Student: The target is a SnoaL-like domain-containing protein: MDPTRAAVEAHWRTSESGDSEAEHAIYSDDAILDYPQSGERFRGRTTIAAQRGGHPAERDFTVLRIVGSGNLWVSECIITYDGVPTYSVSVMEFAQEKVVHETQYFATTFGAPAWRIAIAEPMPGRRIEKA

The starting antibody Fv, numbered sequentially along each chain, is: VH: QLQLQESGPGLVKPSETLTLTCTVSGGSISNDKDFSVWIRQPPGKGLEWIGHIYYGGLIYYNPSLKSRVTVSVDTSKNQFSLKLNSVAATDTALYYCARTDTAVPGAALAIWGQGTLVTVSS VL: QSALTQPASVSGSPGQSITISCTGTSSYLGPKSSVSWYQQHPGKAPELMIYKVSNRPSGVSDRFSGSKSGNTASLTISGLQAEDEADYYCSSYRARSGSVFGGGTKLTVL

Modelled complex:
């Protein structure tokens, strides 16, 4: 197992268990977390941990896929906040075996729009729900 | 005011498929903040979660039932449904549909149907 | 066997306070867990009494309160009344596992 992949897997596992110290051990001291959809930047491991720990909702994680090599790793997840699912993509850039920059995107679920539903087929294990 | 009503057969023979429908009135099931749930309660016993479905088709099932259960939504009829294959006497229960509500966050089941008794008997 | 453990029964006299416990693993009852409580009278559907550990939905008496400490959630009913006699279920939510329910507690008002 690639030790970087193992570190990314441990990050998500400890995120779900609520072990904030273990969850944030992957970051360098000066790591940057960007949320492009809101324009927010969180600088430093302490700030990243504080803003995540402030969230009032219970978080559940389903890791869909982890892909990467070397210093660039992407995780696809479903994160639920008090039962409300959000799809998430996390792009992690490493230096010296720590994350120095993470970019994270979030999206709510949506129904299939009518104009294209006839040409779509469902993903494995899914069904298409019309909007 | 959102209301839920279960409908379906009261009697099902062993090895057949149970199909139940929950009709939602007073509001739409097509929103990304709430989800729909099936729950059952065997006579004299506690509540058991069966499965739930989010807007957009994401579904989770109770692992003990996953091989036999399907939950689905028909947004044009504002209904969601349960199919349980290969039923046995142990599937005899009062079946409830339920929903979450944005006014009551935290995945709490704010809205329940009245329940429908399903008996599995030859 | 339920992932959330409740006593099978509790009892109290009118006017007393009683507490029903709900214990589980940190997966279900850890920090920020979303705990709900349901009341079920015989022949009726469950009714939500408490959500997100300690909040009451509109229309629920302030005699009902909820709390959580460590991996134990508690429902407290003060000023016990005859109509409080019912079954009570705690519940916690996990997306991958759905809602998990406690085994239920029968409250008897003596």
């Amino acid at each position: 197992m690639d030790p970087t992949r193992a570190a990314v897997e441990a990050h998500w596992r400890t995120s779900e268990s609520g072990d904030s110290e273990a969850e944030h051990a992957i970051y360098s001291d000066d790591a940057i977390l960007d949320y492009p959809q809101s324009g927010e930047r969180f600088r430093g491991r302490t700030t990243i941990a504080a803003q995540r720990g402030g969230h009032p909702a219970e978080r559940d994680f389903t890791v869909l896929r982890i892909v990467g090599s070397g210093n660039l790793w992407v995780s696809e997840c479903i994160i639920t906040y008090d039962g409300v699912p959000t799809y998430s993509v996390s792009v992690m850039e490493f230096a010296q075996e720590k994350v120095v920059h993470e970019t994270q995107y979030f999206a709510t679920t949506f129904g299939a729009p009518a104009w294209r539903i006839a040409i779509a087929e469902p993903m494995p294990g899914r069904r298409i729900e019309k909007a | 005011q959102l209301q839920l009503q279960e409908s379906g057969p009261g009697l099902v023979k062993p090895s057949e498929t149970l199909t139940l429908t929950c009709t939602v009135s007073g509001g739409s099931i097509s929103n990304d903040k709430d989800f729909s749930v099936w729950i059952r309660q065997p006579p004299g016993k506690g509540l058991e979660w069966i499965g739930h479905i989010y807007y957009g088709g994401l579904i989770y099932y109770n692992p003990s039932l996953k091989s036999r259960v399907t939950v689905s939504v028909d947004t044009s009829k504002n209904q969601f449904s349960l199919k349980l294959n290969s039923v046995a006497a142990t599937d005899t229960a009062l079946y409830y549909c339920a929903r979450t509500d944005t006014a009551v966050p935290g995945a709490a089941l704010a809205i329940w149907g009245q329940g429908t008794l399903v008996t599995v008997s030859s | 066997q339920s992932a959330l453990t409740q006593p099978a029964s509790v009892s109290g006299s009118p006017g007393q306070s009683i507490t029903i416990s709900c214990t589980g693993t940190s997966s279900y009852l850890g920090p920020k867990s979303s705990v709900s409580w349901y009341q079920q009278h015989p022949g009726k559907a469950p009714e939500l009494m408490i959500y997100k550990v300690s909040n009451r939905p509109s229309g629920v008496s302030d005699r009902f309160s909820g709390s959580k400490s460590g991996n134990t959630a508690s429902l407290t009913i003060s000023g016990l009344q005859a109509e409080d006699e019912a079954d009570y279920y705690c519940s916690s939510y996990r997306a991958r596992s759905g809602s998990v329910f406690g085994g239920g507690t029968k409250l008897t008002v003596l």

Where is the site?

Tutor: It spans target strand residues including R59 to T62, I78, T80, V84 and P85, helix residues E16 and G53, and loops around E58, D82, T109 and R126. All structures and binding effects here are inferred by computation, not observed.

Student: What does VH D32S do?

Tutor: It scores above the start and becomes the working design. The start has no reliable pose, whereas this CDR-H1 serine grazes target V84, P85, T108 and T109. Such light contacts suggest that removing aspartate's charge may matter more than adding serine.

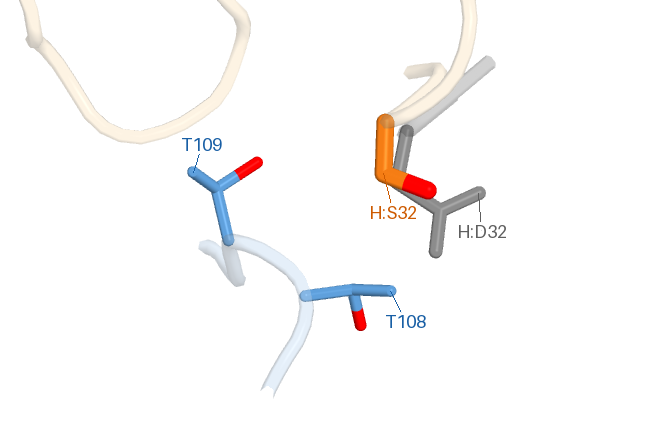
VH D32S near target T108 and T109, with the old side chain gray, the new one orange and target residues blue. These views use one predicted model apiece and draw its polar contacts as dashes; the text goes by what most predictions agree on, which may be fewer bonds.

Student: And VH A107N, in CDR-H3?

Tutor: The predicted effect is negative. Alanine makes a backbone-to-backbone hydrogen bond with target D82, and with asparagine the pose becomes uncertain. The larger, polar side chain may fit poorly here.

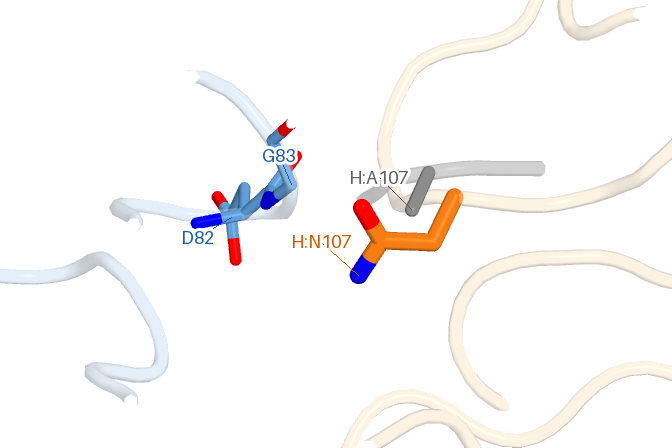
VH A107N beside target D82 and G83.

Student: How about VH G57L, in CDR-H2?

Tutor: It is expected to hurt badly. Glycine's backbone hydrogen-bonds to target R126 and the backbone of R127, while leucine leaves no dependable pose. This close approach probably needs glycine's small size or unusual backbone angles.

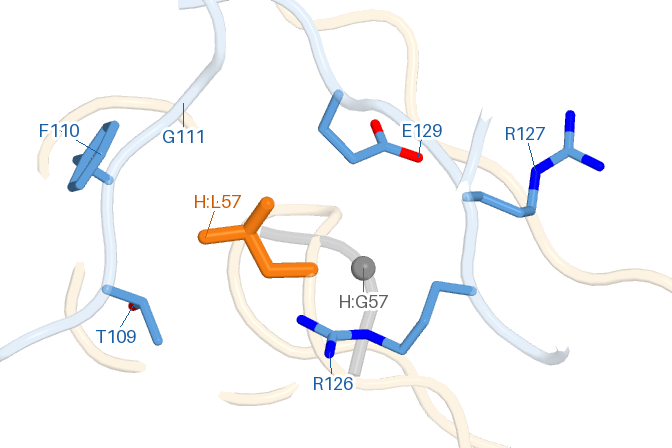
VH G57L with target T109 to G111, R126, R127 and E129.

Student: What about VH G106K?

Tutor: It scores below the working design. This CDR-H3 glycine only brushes target D82. Lysine might seem a natural partner for that acid, but the variant cannot be placed confidently, and the contacts don't explain why.

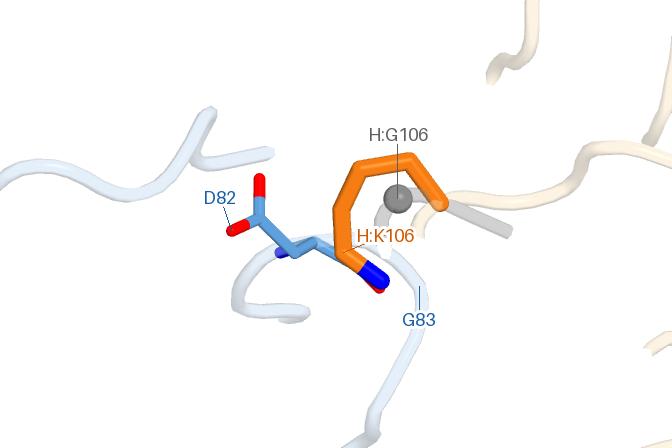
VH G106K near target D82 and G83.

Student: What happens with VH L58G?

Tutor: It is computed to be strongly unfavorable. The CDR-H2 leucine rests against target I78 and R126. Glycine gives no trustworthy pose, plausibly because that nonpolar packing disappears.

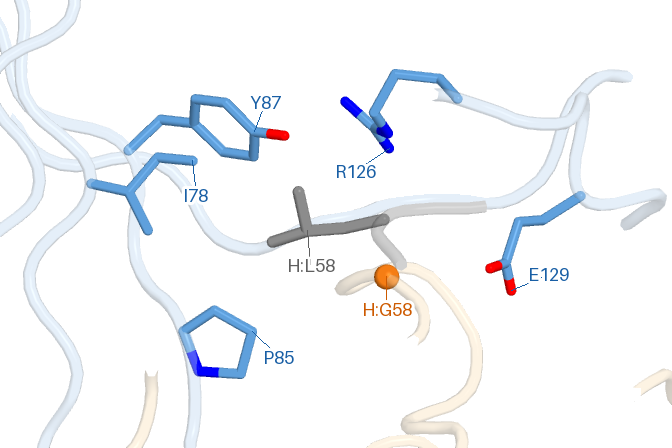
VH L58G among target I78, P85, Y87, R126 and E129.

Student: And the pair VH Y54H/A107K?

Tutor: It scores far below the working design. VH Y54 hydrogen-bonds to the backbone of target G83 and lies against P85, while VH A107 bonds through its backbone to target D82. With both replaced, the pose is unreliable. Histidine may lack tyrosine's reach, but either edit could be responsible.

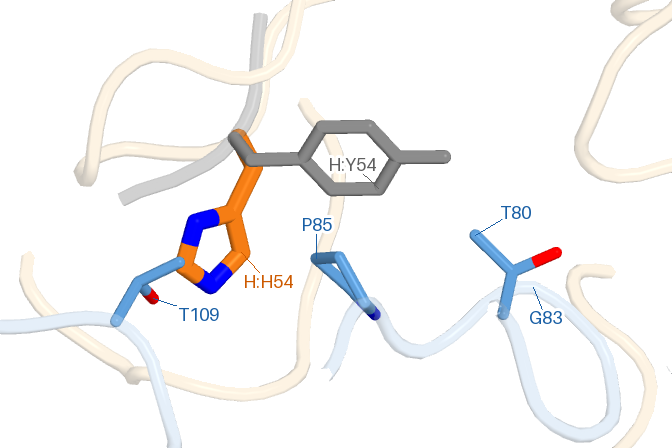
VH Y54H, laid onto the earlier design's pose, near target T80, G83, P85 and T109.

Student: How does VH G57P/Y60L fare?

Tutor: The predicted effect is strongly negative. Beforehand, the glycine bonds to target R126 and R127, and the tyrosine skims target T62 and I78. Afterward, no convincing pose emerges. Proline restricts the backbone and lacks an amide hydrogen, which fits a need for glycine, though the leucine may contribute too.

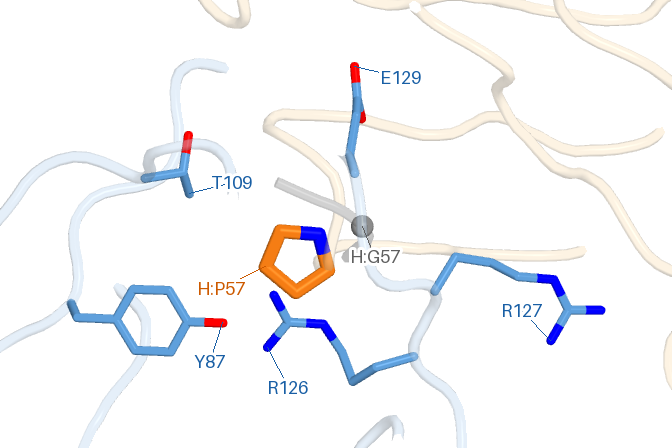
VH G57P, overlaid on the earlier design's pose, with target Y87, T109, R126, R127 and E129.

Student: What about VH K33D/Y54I?

Tutor: That pair is expected to hurt greatly. The lysine lightly touches target V84 and the tyrosine engages G83 and P85, but the variant has no secure placement. Isoleucine lacks tyrosine's ring and hydroxyl, and aspartate reverses a charge. Their effects can't be separated.

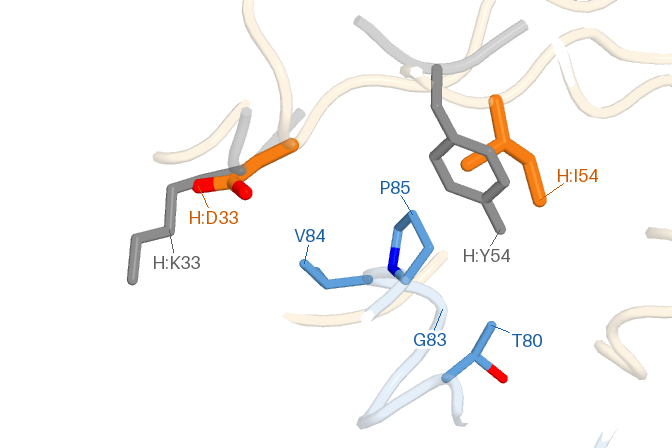
VH K33D/Y54I beside target T80, G83, V84 and P85.

Student: What does VL Y93F do, in CDR-L3?

Tutor: It is computed to be strongly favorable and joins the working design. Either ring sits against target G83, so the contact changes lie elsewhere. VL S33 gains a hydrogen bond to target E58, and VL R94 packs against that same glutamate. Target D82 loses its backbone bond with VH A107 and its packing with VL K52. Dropping the hydroxyl may let VL settle toward E58.

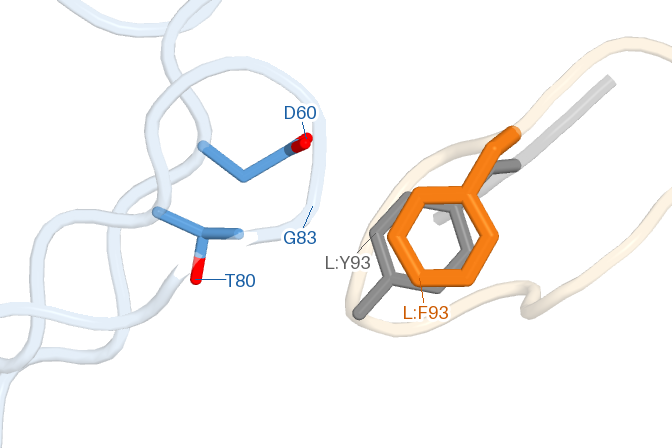
VL Y93F with target D60, T80 and G83.

Student: And next door, VL R94F?

Tutor: It scores far below the working design. Arginine packs against target E58 and D60 and forms salt bridges with both, whereas phenylalanine merely grazes D60. Target E58 also loses its contacts with VL K32 and S33, and target T62 its hydrogen bond with VH Y60. This acidic patch appears to want a positive partner.

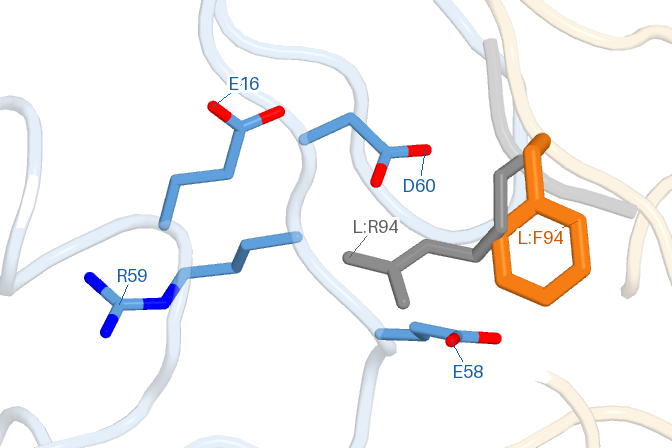
VL R94F near target E16, E58, R59 and D60.

Student: How about VH G106Y/VL S27R?

Tutor: The predicted effect is positive, and both edits enter the working design. Tyrosine packs against target D82, which glycine hardly reaches. In CDR-L1, arginine trades serine's faint contact with target E58 for a salt bridge with E16. VH K33 and VL R96 gain packing against target V84 and T62 respectively, while VL K52 loses a salt bridge with target D82. Added surface and charge pairing could each help, but neither edit is isolated.

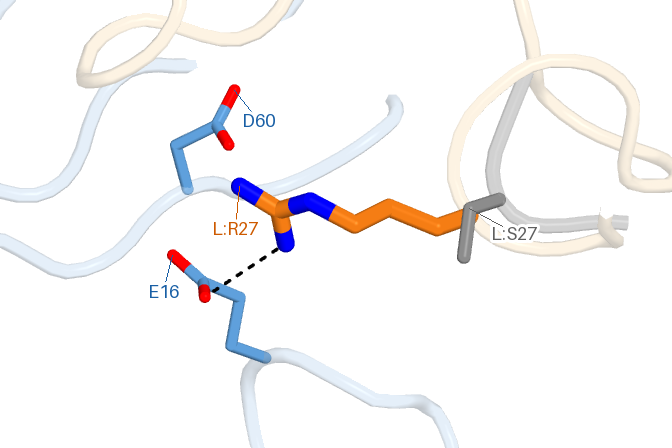
VL S27R with target E16 and D60.

Student: What happens with VH K33F/VL R94Y?

Tutor: It is computed to be very unfavorable. The lysine leans on target V84, and the arginine pairs with target E58 and D60 and hydrogen-bonds to the backbone of R59. With two aromatics instead, the pose is doubtful. Given VL R94F, losing arginine is a likely cause, though the VH edit may add to it.

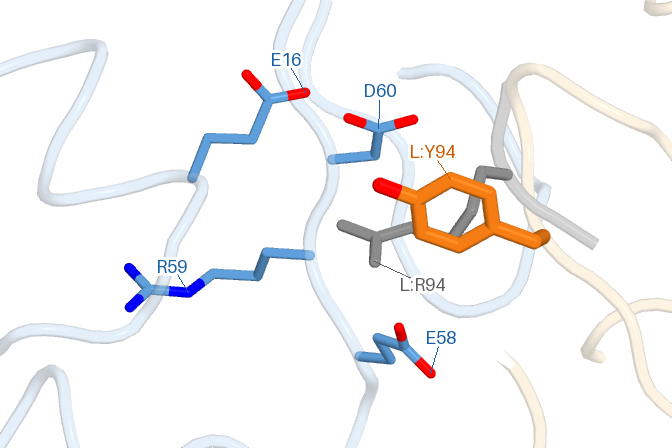
VL R94Y beside target E16, E58, R59 and D60.

Student: And VH L58V/VL S33K?

Tutor: This is expected to hurt severely. Leucine contacts target I78 and P85, and serine hydrogen-bonds to target E58, but their replacements yield no reliable pose. Valine may be too short, or lysine too long despite its complementary charge.

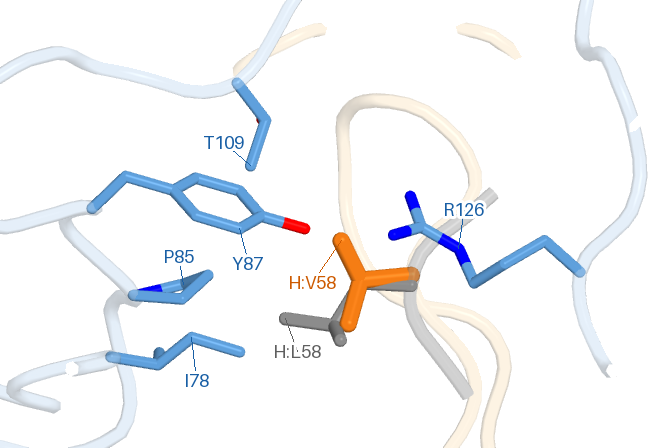
VH L58V, laid onto the earlier design's pose, among target I78, P85, Y87, T109 and R126.

Student: What about VH Y60G?

Tutor: It scores far below the working design. Tyrosine packs against and hydrogen-bonds to target T62, while glycine keeps no consistent contact. VH F35 gains packing with target G83 and P85, and VH I53 with target R127. However, VH Y54 loses its hydrogen bond to target G83, and VH K33 and Y55 lose packing with target V84 and G111. The tyrosine may help orient the whole VH face.

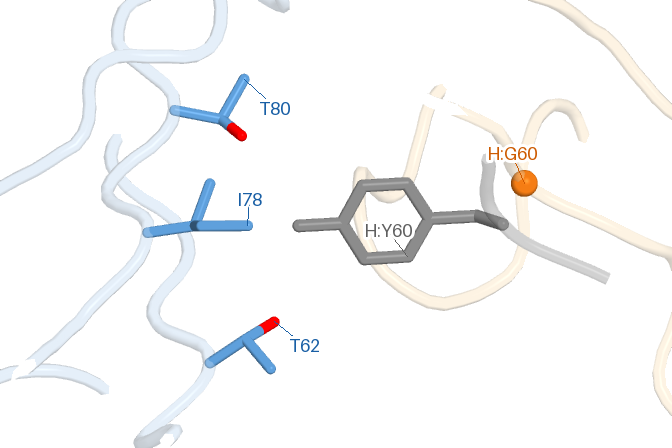
VH Y60G near target T62, I78 and T80.

Student: Which design is best overall?

Tutor: The one carrying VH D32S/G106Y and VL S27R/Y93F. It scores far above the start, with a moderately confident predicted interface: VH: QLQLQESGPGLVKPSETLTLTCTVSGGSISNSKDFSVWIRQPPGKGLEWIGHIYYGGLIYYNPSLKSRVTVSVDTSKNQFSLKLNSVAATDTALYYCARTDTAVPYAALAIWGQGTLVTVSS VL: QSALTQPASVSGSPGQSITISCTGTSRYLGPKSSVSWYQQHPGKAPELMIYKVSNRPSGVSDRFSGSKSGNTASLTISGLQAEDEADYYCSSFRARSGSVFGGGTKLTVL

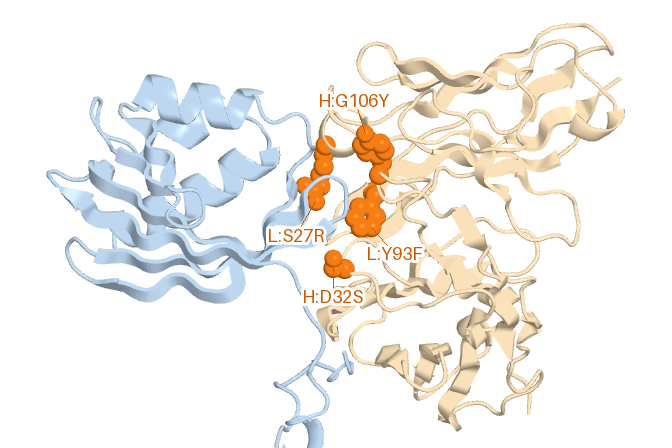
The final complex, with the target pale blue, the binder pale orange and side chains that differ from the start as orange spheres.

Student: So what does this target want from a binder?

Tutor: The predictions favor arginines facing its acids: VL R94 at target E58 and D60, and VL R27 and R96 at target E16. Nearby, VL K32 bonds to the backbones of target G53 and H55, and the small, polar VL S33 to target E58. At VL 93, phenylalanine is preferred over tyrosine.

In VH, they favor glycine at 57 for backbone bonds to target R126 and E129, leucine at 58 against target I78 and P85, and tyrosines at 54 and 60 for packing and hydrogen bonds. Serine is preferred over aspartate at VH 32, and tyrosine fits at VH 106. Preferences at VH 54, for VH Y106, and at VL 27 and 33 rest on paired edits.

The predictions argue against enlarging VH G57 or A107, stripping the side chains from VH L58 or Y60, making VL R94 aromatic, or adding lysine merely because an acid lies nearby.